# Fitting a minibinder to a Rotaria ADP-ribosyltransferase

The chemical problem at this site is how to cover a greasy patch while satisfying the polar groups scattered through it. The target, an NAD(P)(+)--arginine ADP-ribosyltransferase from unclassified Rotaria, presents leucine, methionine and aromatic side chains alongside an arginine and the backbone of nearby loops. All structures and binding changes here come from computation, with none measured in the lab.

Target sequence: MVVQAAARGIVEEGKILDNLVEGGKLSGMLLNHKNGAIEEVVQCCAHLHTLESFLYKSLTESMRLVENEDETNKGIWYSKVPTWRPFALLLNLAFTYNASTNKVALYRGANLLEDRIDSFRANVGKERSFHAFTSVSRNRNAAAELANCLFMFDGSYSHFDVSQYSEYPQEEEELLPPGLCCRIDRVLFDATDQNPFDLLY

Starting binder, 86 residues: DKKKEEALEKLKKLLEKYLKKGKITKEQVDEIVEQFKLFFKIPGFENHKGFFILQVKDIHYQGKITKEQLKEIKDDIEFIIKELNQ

Predicted structure:
């Protein structure tokens, strides 16, 4: 069953990261819903993804490996199919129950080195894929806090409001689905701003 | 709706070609078809088809199909999705 496979995957990835106690706790939270409605299960996955834990970090890193086709990354990604793929499938399924396509401005803060910013600047007009789930916020100020760069998503994308499942609902967090394809429209610089680089999608 | 059912049938026929050649398994076909059905349920699905394509890439990473066969399957799927959005 997919729920049990996802819970086992969380434990296994926690073990790999020497976070077995945290992995067990997160797995247990998911398993509490194994006999519930599928909607309750996928909402729990959203809640788990919003927690400050290894889960969203490890999941995100693993899903991003899919871009790279060298033999090392192929082997690493293939090892994650039995662990992270079940959870990713459940979280993706949550969008069928909870997502909308109304146009809203969504923001993500990041700390990027200058060469990464230069890479975005060089690729204006080109498409970029976001292979993992992307955490964003309707609250520009919350997203910009402690960041040198602000991503602005300005399209009619599918987006899933997870704020009700977060311990910090005032951050107005939403998720963008995996495999989102965007064009880089602009990279803006404002030396007087705390976030001097705006990357517009 | 009727367009979604036609798209699903086109996908099944495409995958059946590779199943008959022994390049993919029935379990893989069933999983891809199920993921395609779920794909249609997501609002704005046309903007994030990449997650569905990832499921097909897993077949290539398992060594069952060549890189050229993956591109053919991927291109056919993208064409089916494009027709659905017209």
């Amino acid at each position: 069953m997919v729920v049990q496979a996802a819970a086992r995957g969380i434990v296994e990835e926690g073990k790999i990261l020497d976070n077995l106690v945290e992995g067990g706790k997160l797995s247990g939270m998911l398993l509490n819903h194994k006999n519930g409605a599928i909607e309750e299960v996928v909402q729990c996955c959203a809640h788990l993804h919003t927690l400050e834990s290894f889960l969203y970090k490890s999941l995100t890193e693993s899903m991003r490996l899919v871009e790279n086709e060298d033999e090392t990354n192929k082997g690493i990604w293939y090892s994650k199919v039995p662990t992270w793929r079940p959870f990713a499938l459940l979280l993706n399924l949550a969008f069928t129950y909870n997502a909308s396509t109304n146009k809203v401005a969504l923001y993500r803060g990041a700390n990027l080195l200058e060469d990464r910013i230069d890479s975005f600047r060089a690729n204006v007009g080109k498409e970029r894929s976001f292979h993992a789930f992307t955490s964003v916020s309707r609250n520009r100020n919350a997203a910009a806090e402690l960041a040198n760069c602000l991503f602005m998503f300005d399209g009619s994308y599918s987006h899933f409001d997870v704020s009700q499942y977060s311990e910090y609902p005032q951050e107005e967090e939403e998720l963008l689905p995996p495999g989102l394809c965007c064009r880089i429209d602009r990279v803006l610089f404002d030396a007087t701003d705390q976030n001097p680089f705006d990357l517009l999608y | 709706d009727k367009k979604k059912e036609e798209a699903l049938e086109k996908l099944k026929k495409l995958l059946e070609k590779y199943l008959k050649k022994g390049k993919i398994t029935k379990e893989q076909v069933d999983e891809i078809v199920e993921q395609f059905k779920l794909f249609f349920k997501i609002p704005g699905f046309e903007n994030h088809k990449g997650f569905f394509i990832l499921q097909v890439k897993d077949i290539h990473y398992q060594g069952k199909i060549t890189k050229e066969q993956l591109k053919e399957i991927k291109d056919d799927i993208e064409f089916i999705i494009k027709e659905l959005n017209q």

The binder lays its third helix along the site, flanked by helix 2 and the connecting loop. Each step makes one mutation in the best design so far and is judged against that design.

## Step 1: N47Q

The binder's Asn47, in helix 3, makes a backbone-to-backbone hydrogen bond with the target's Cys181. With N47Q, predicted affinity is about the same, and Asn stays. Gln keeps that bond and reaches the target's Tyr157 and Tyr201, apparently to little benefit.

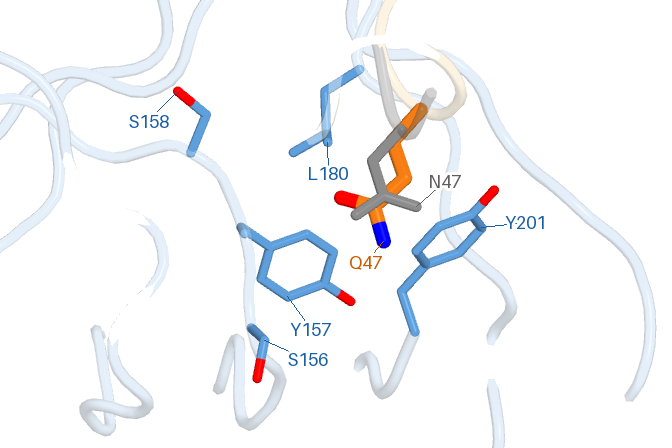
N47Q near the target's Tyr157, Ser158 and Tyr201, with the old side chain gray, the new one orange and target residues blue. Each close-up shows one of several predicted models, with close polar atoms joined by dashes; the description keeps to bonds found in a majority of the models.

## Step 2: Q62M

The binder's Gln62, just past helix 3, rests against the target's Tyr78. Q62M is predicted to reduce binding sharply. The variant cannot be placed reliably, so I can only guess that this edge position prefers a polar amide to a greasy thioether.

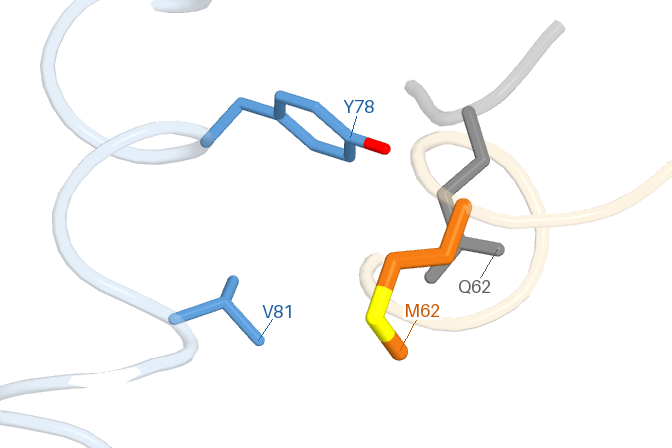
Q62M beside the target's Tyr78 and Val81.

## Step 3: K41F

Lys41, in the binder's helix 2, leans on the target's Thr96. The K41F variant is modelled as a far weaker binder. Its placement is uncertain; perhaps a rigid ring cannot fit where a flexible chain can bend its charged tip toward water.

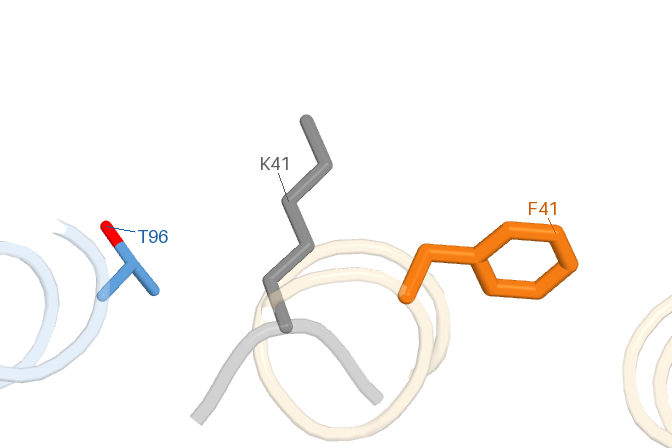
K41F laid onto the earlier design's pose, beside the target's Thr96.

## Step 4: F51Y

The binder's Phe51 sits in helix 3, enclosed by the target's Met63, Ala88, Leu89, Asn92 and Pro178. Predicted binding is severely impaired by F51Y, and no trustworthy complex emerges. The added hydroxyl probably finds neither room nor a good partner in this largely nonpolar pocket.

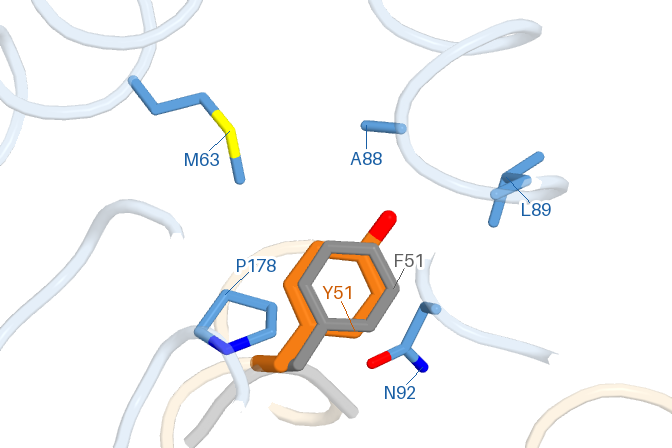
F51Y among the target's Met63, Ala88, Leu89, Asn92 and Pro178.

## Step 5: Q55E

Gln55, in the binder's helix 3, hydrogen-bonds to the target's Arg85. Predicted affinity declines with Q55E, and the binding mode becomes uncertain. A salt bridge looks plausible, but the binder's Glu31 and Asp58 already pair with that arginine, so a third acid may crowd in too much negative charge.

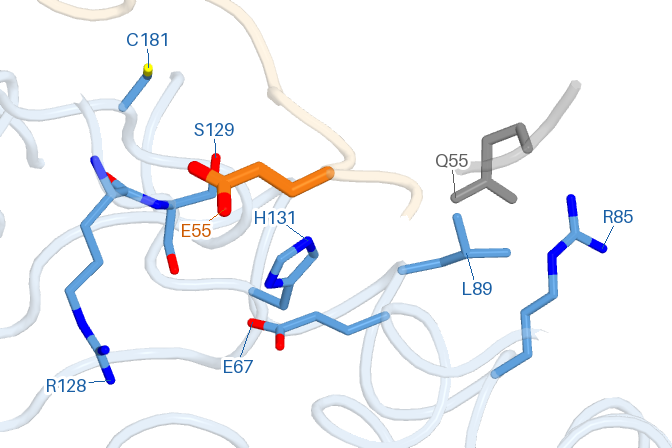
Q55E laid onto the earlier design's pose, near the target's Glu67, Arg85 and Leu89.

## Step 6: P43I

The binder's loop residue Pro43 touches the target's Ala99, and its backbone hydrogen-bonds to the target's Ser158. P43I is expected to cut binding heavily, and yields no dependable placement. Proline restricts the backbone, and I suspect that holds the loop in shape for both contacts.

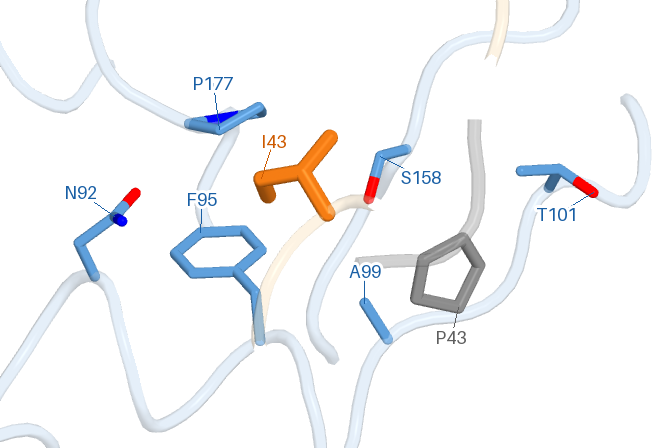
P43I laid onto the earlier design's pose, near the target's Phe95, Ala99 and Ser158.

## Step 7: Y61H

Tyr61, at the end of the binder's helix 3, lies against the target's Lys74 and Trp77. The Y61H variant is a stronger predicted binder and becomes the best design so far. His61 meets the target's Tyr78 instead, suggesting that a smaller polar ring settles more comfortably at this aromatic edge.

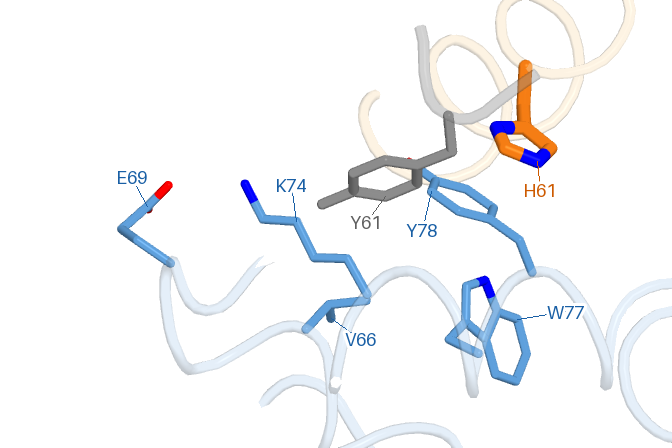
Y61H near the target's Lys74, Trp77 and Tyr78.

## Step 8: E72D

Glu72, in the binder's helix 4, has no persistent contact with the target. Computed binding is greatly improved by E72D, which is carried forward.

Asp72 makes no steady contact either, but the interface shifts. The binder's Pro43 gains the target's Thr96, and its Asn47 trades the Cys181 bond for contact with the target's Ser158, including a hydrogen bond to that backbone. The binder also loses its Leu38 packing against the target's Leu93 and its Gly50 backbone bond to the target's Gly179. The new seating may account for the gain, though the contacts do not show how a remote mutation causes it.

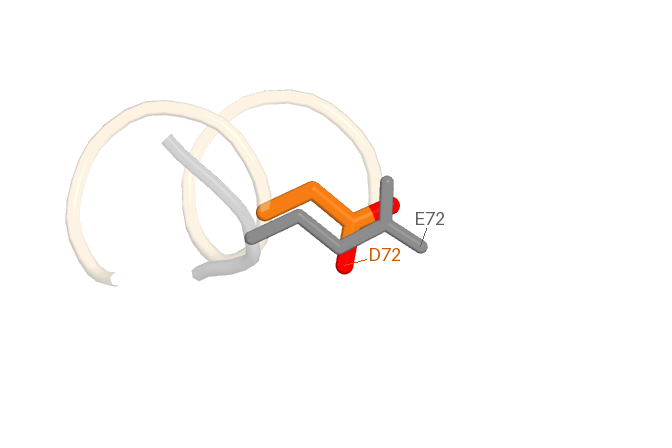
E72D, with no target residue close enough to draw.

## Step 9: L38R

Leu38, in the binder's helix 2, now only grazes the target's Leu93 and Thr96. Predicted affinity falls steeply with L38R, so Leu stays. Arg barely reaches Leu93, while the binder's Pro43 loses Thr96 and its Asn47 returns from Ser158 to Cys181. A charge beside this nonpolar patch may disturb the new seating.

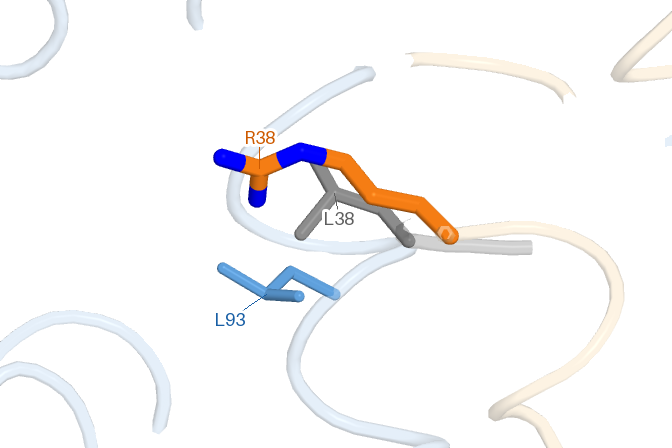
L38R beside the target's Leu93.

## Step 10: G50L

The binder's Gly50, in helix 3, just brushes the target's Gly179. G50L is predicted to weaken binding greatly and is dropped. Leu does reach the target's His131, Gly179 and Cys181, but the binder's Asn47 loses the target's Tyr157 and its bond to Ser158. The added bulk probably props the helix out of position.

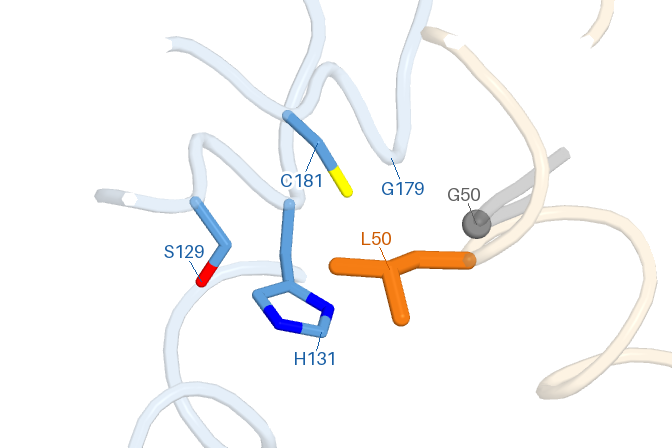
G50L near the target's His131, Gly179 and Cys181.

## Step 11: I42V

The binder's loop residue Ile42 lies across the target's Phe95 and Thr96. The I42V variant is a weaker binder in the prediction, so Ile stays. Val retains only Phe95, and the binder's Asn47 again slips to Cys181. One carbon fewer seems to leave too little reach to steady the loop.

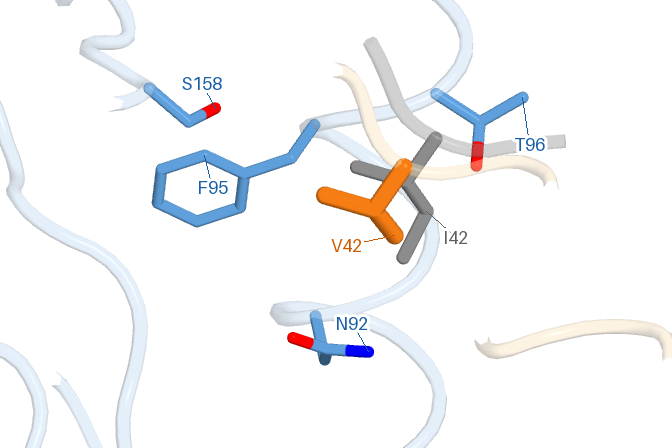
I42V near the target's Phe95 and Thr96.

## Step 12: P43Y

The binder's Pro43 now touches the target's Thr96 and Ala99, keeping its backbone bond to Ser158. Modelled binding is badly impaired by P43Y, which leaves the complex poorly defined. With both a branched and an aromatic replacement doing poorly, proline's compact, constrained shape is the likely requirement.

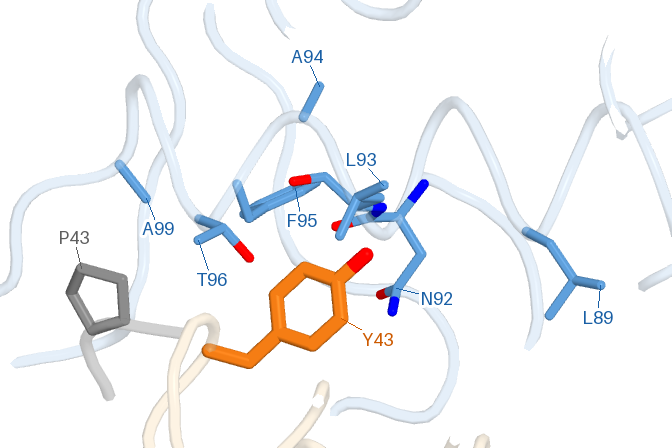
P43Y laid onto the earlier design's pose, near the target's Phe95, Thr96 and Ala99.

## Step 13: I59V

Ile59, in the binder's helix 3, makes only glancing contact with the target's Arg85. Predicted affinity drops a long way with I59V, and Ile is retained. Val has no steady target contact, and the interface reverts toward its seating before step 8. So small a direct loss hardly explains this; Ile may support the binder's own core.

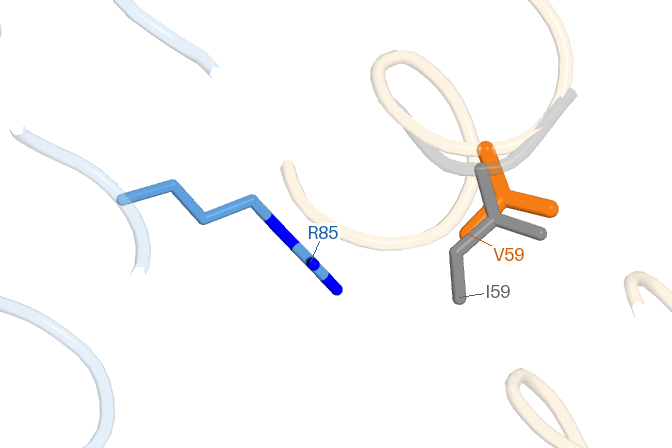
I59V beside the target's Arg85.

## Step 14: H60L

His60, also in the binder's helix 3, holds no lasting contact with the target. H60L is predicted to enhance binding and joins the best design so far. Leu makes none either, so the contacts offer no explanation, although its greater helix propensity could steady this segment.

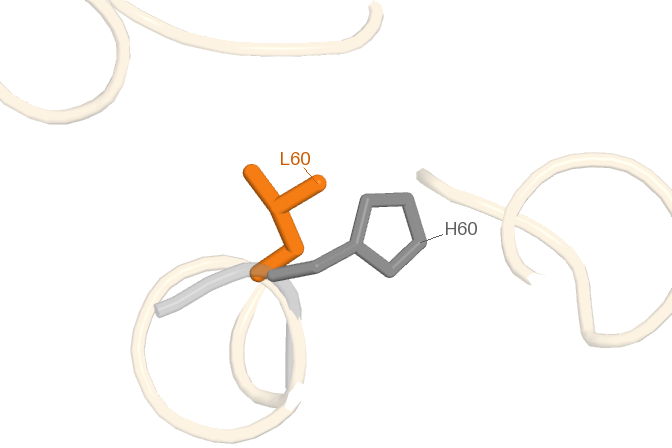
H60L, with no target residue within drawing range.

## Step 15: I42F

The binder's Ile42 still spans the target's Phe95 and Thr96. The I42F variant is a roughly equivalent predicted binder, and Ile is kept. Phe holds both contacts and adds the target's Asn92; the binder's Leu38 regains Leu93 while its Pro43 loses Thr96. Taken with valine, this suggests the position needs enough reach but gains little from more.

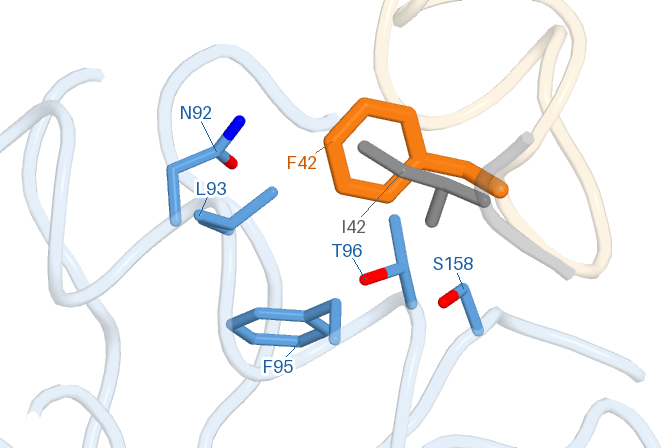
I42F near the target's Asn92, Phe95 and Thr96.

## Step 16: N47W

The binder's Asn47 now nestles against the target's Tyr157, Ser158 and Leu180, hydrogen-bonding to the Ser158 backbone. Predicted binding is much impaired by N47W, which is discarded. Trp keeps Tyr157 but reverts to the Cys181 backbone bond, and the binder's His48 loses the target's Asn92 and Phe95. Gln was tolerated earlier, so the indole's bulk or the missing amide is the likely trouble.

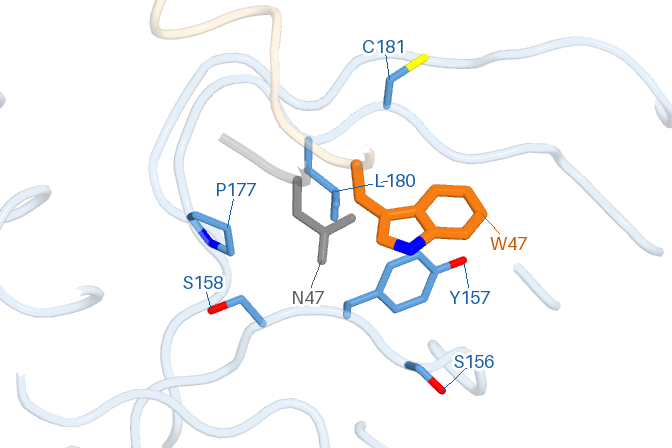
N47W near the target's Tyr157, Ser158, Leu180 and Cys181.

## Step 17: Q55Y

The binder's Gln55 still hydrogen-bonds to the target's Arg85 and also touches its Leu89. Computed affinity declines sharply with Q55Y, so Gln stays. Tyr lies against both residues without the hydrogen bond, and the binder's Glu31 loses its salt bridge to Arg85. Together with Q55E, this suggests that a modest, neutral amide best fits the network around the arginine.

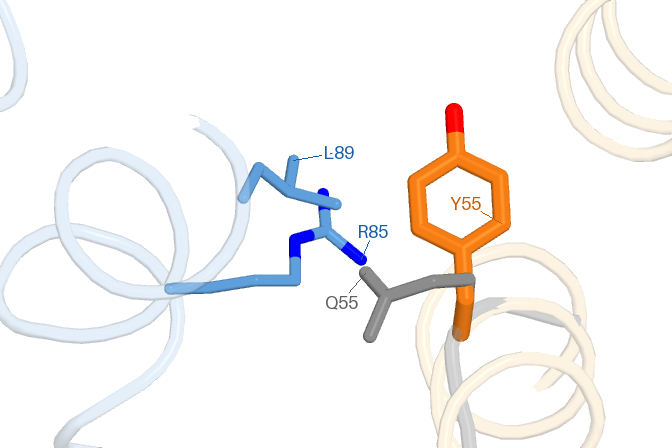
Q55Y beside the target's Arg85 and Leu89.

## What this target wants from a binder

The best design overall combines Y61H, E72D and H60L. It has a confidently modelled interface and far better predicted binding than the start.

Final sequence: DKKKEEALEKLKKLLEKYLKKGKITKEQVDEIVEQFKLFFKIPGFENHKGFFILQVKDILHQGKITKEQLKDIKDDIEFIIKELNQ

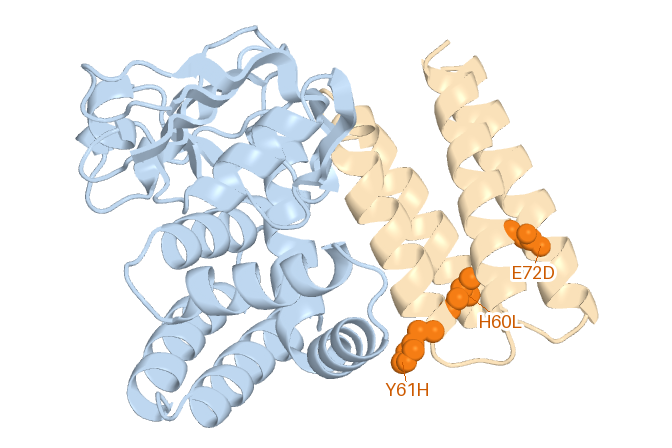
The final complex, with the target pale blue, the binder pale orange and side chains that differ from the start as orange spheres.

The predictions favor a nonpolar ring, the binder's Phe51, in the pocket formed by the target's Met63, Ala88, Leu89, Asn92 and Pro178. Around the target's Arg85 they favor two acids and a neutral amide, supplied by the binder's Glu31, Asp58 and Gln55. The binder's Leu54 and Asp58 cover the target's Trp77, and a small polar ring, His61, suits the target's Tyr78.

At the other end, the modelled preference is for Ile or Phe at binder position 42 against the target's Phe95 and Thr96, proline at 43, an amide at 47 near the target's Ser158, and glycine at 50. The binder's His48, never varied, hydrogen-bonds to the target's Asn92 and Ser158.

The predictions argue against a hydroxyl on the binder's ring at 51, aromatic bulk at 41, 47 or 55, arginine at 38, methionine at 62, and trimming the isoleucines at 42 and 59. Added contacts alone do not ensure better predicted binding, and two of the three retained mutations make no steady target contact, so positions outside the interface deserve attention too.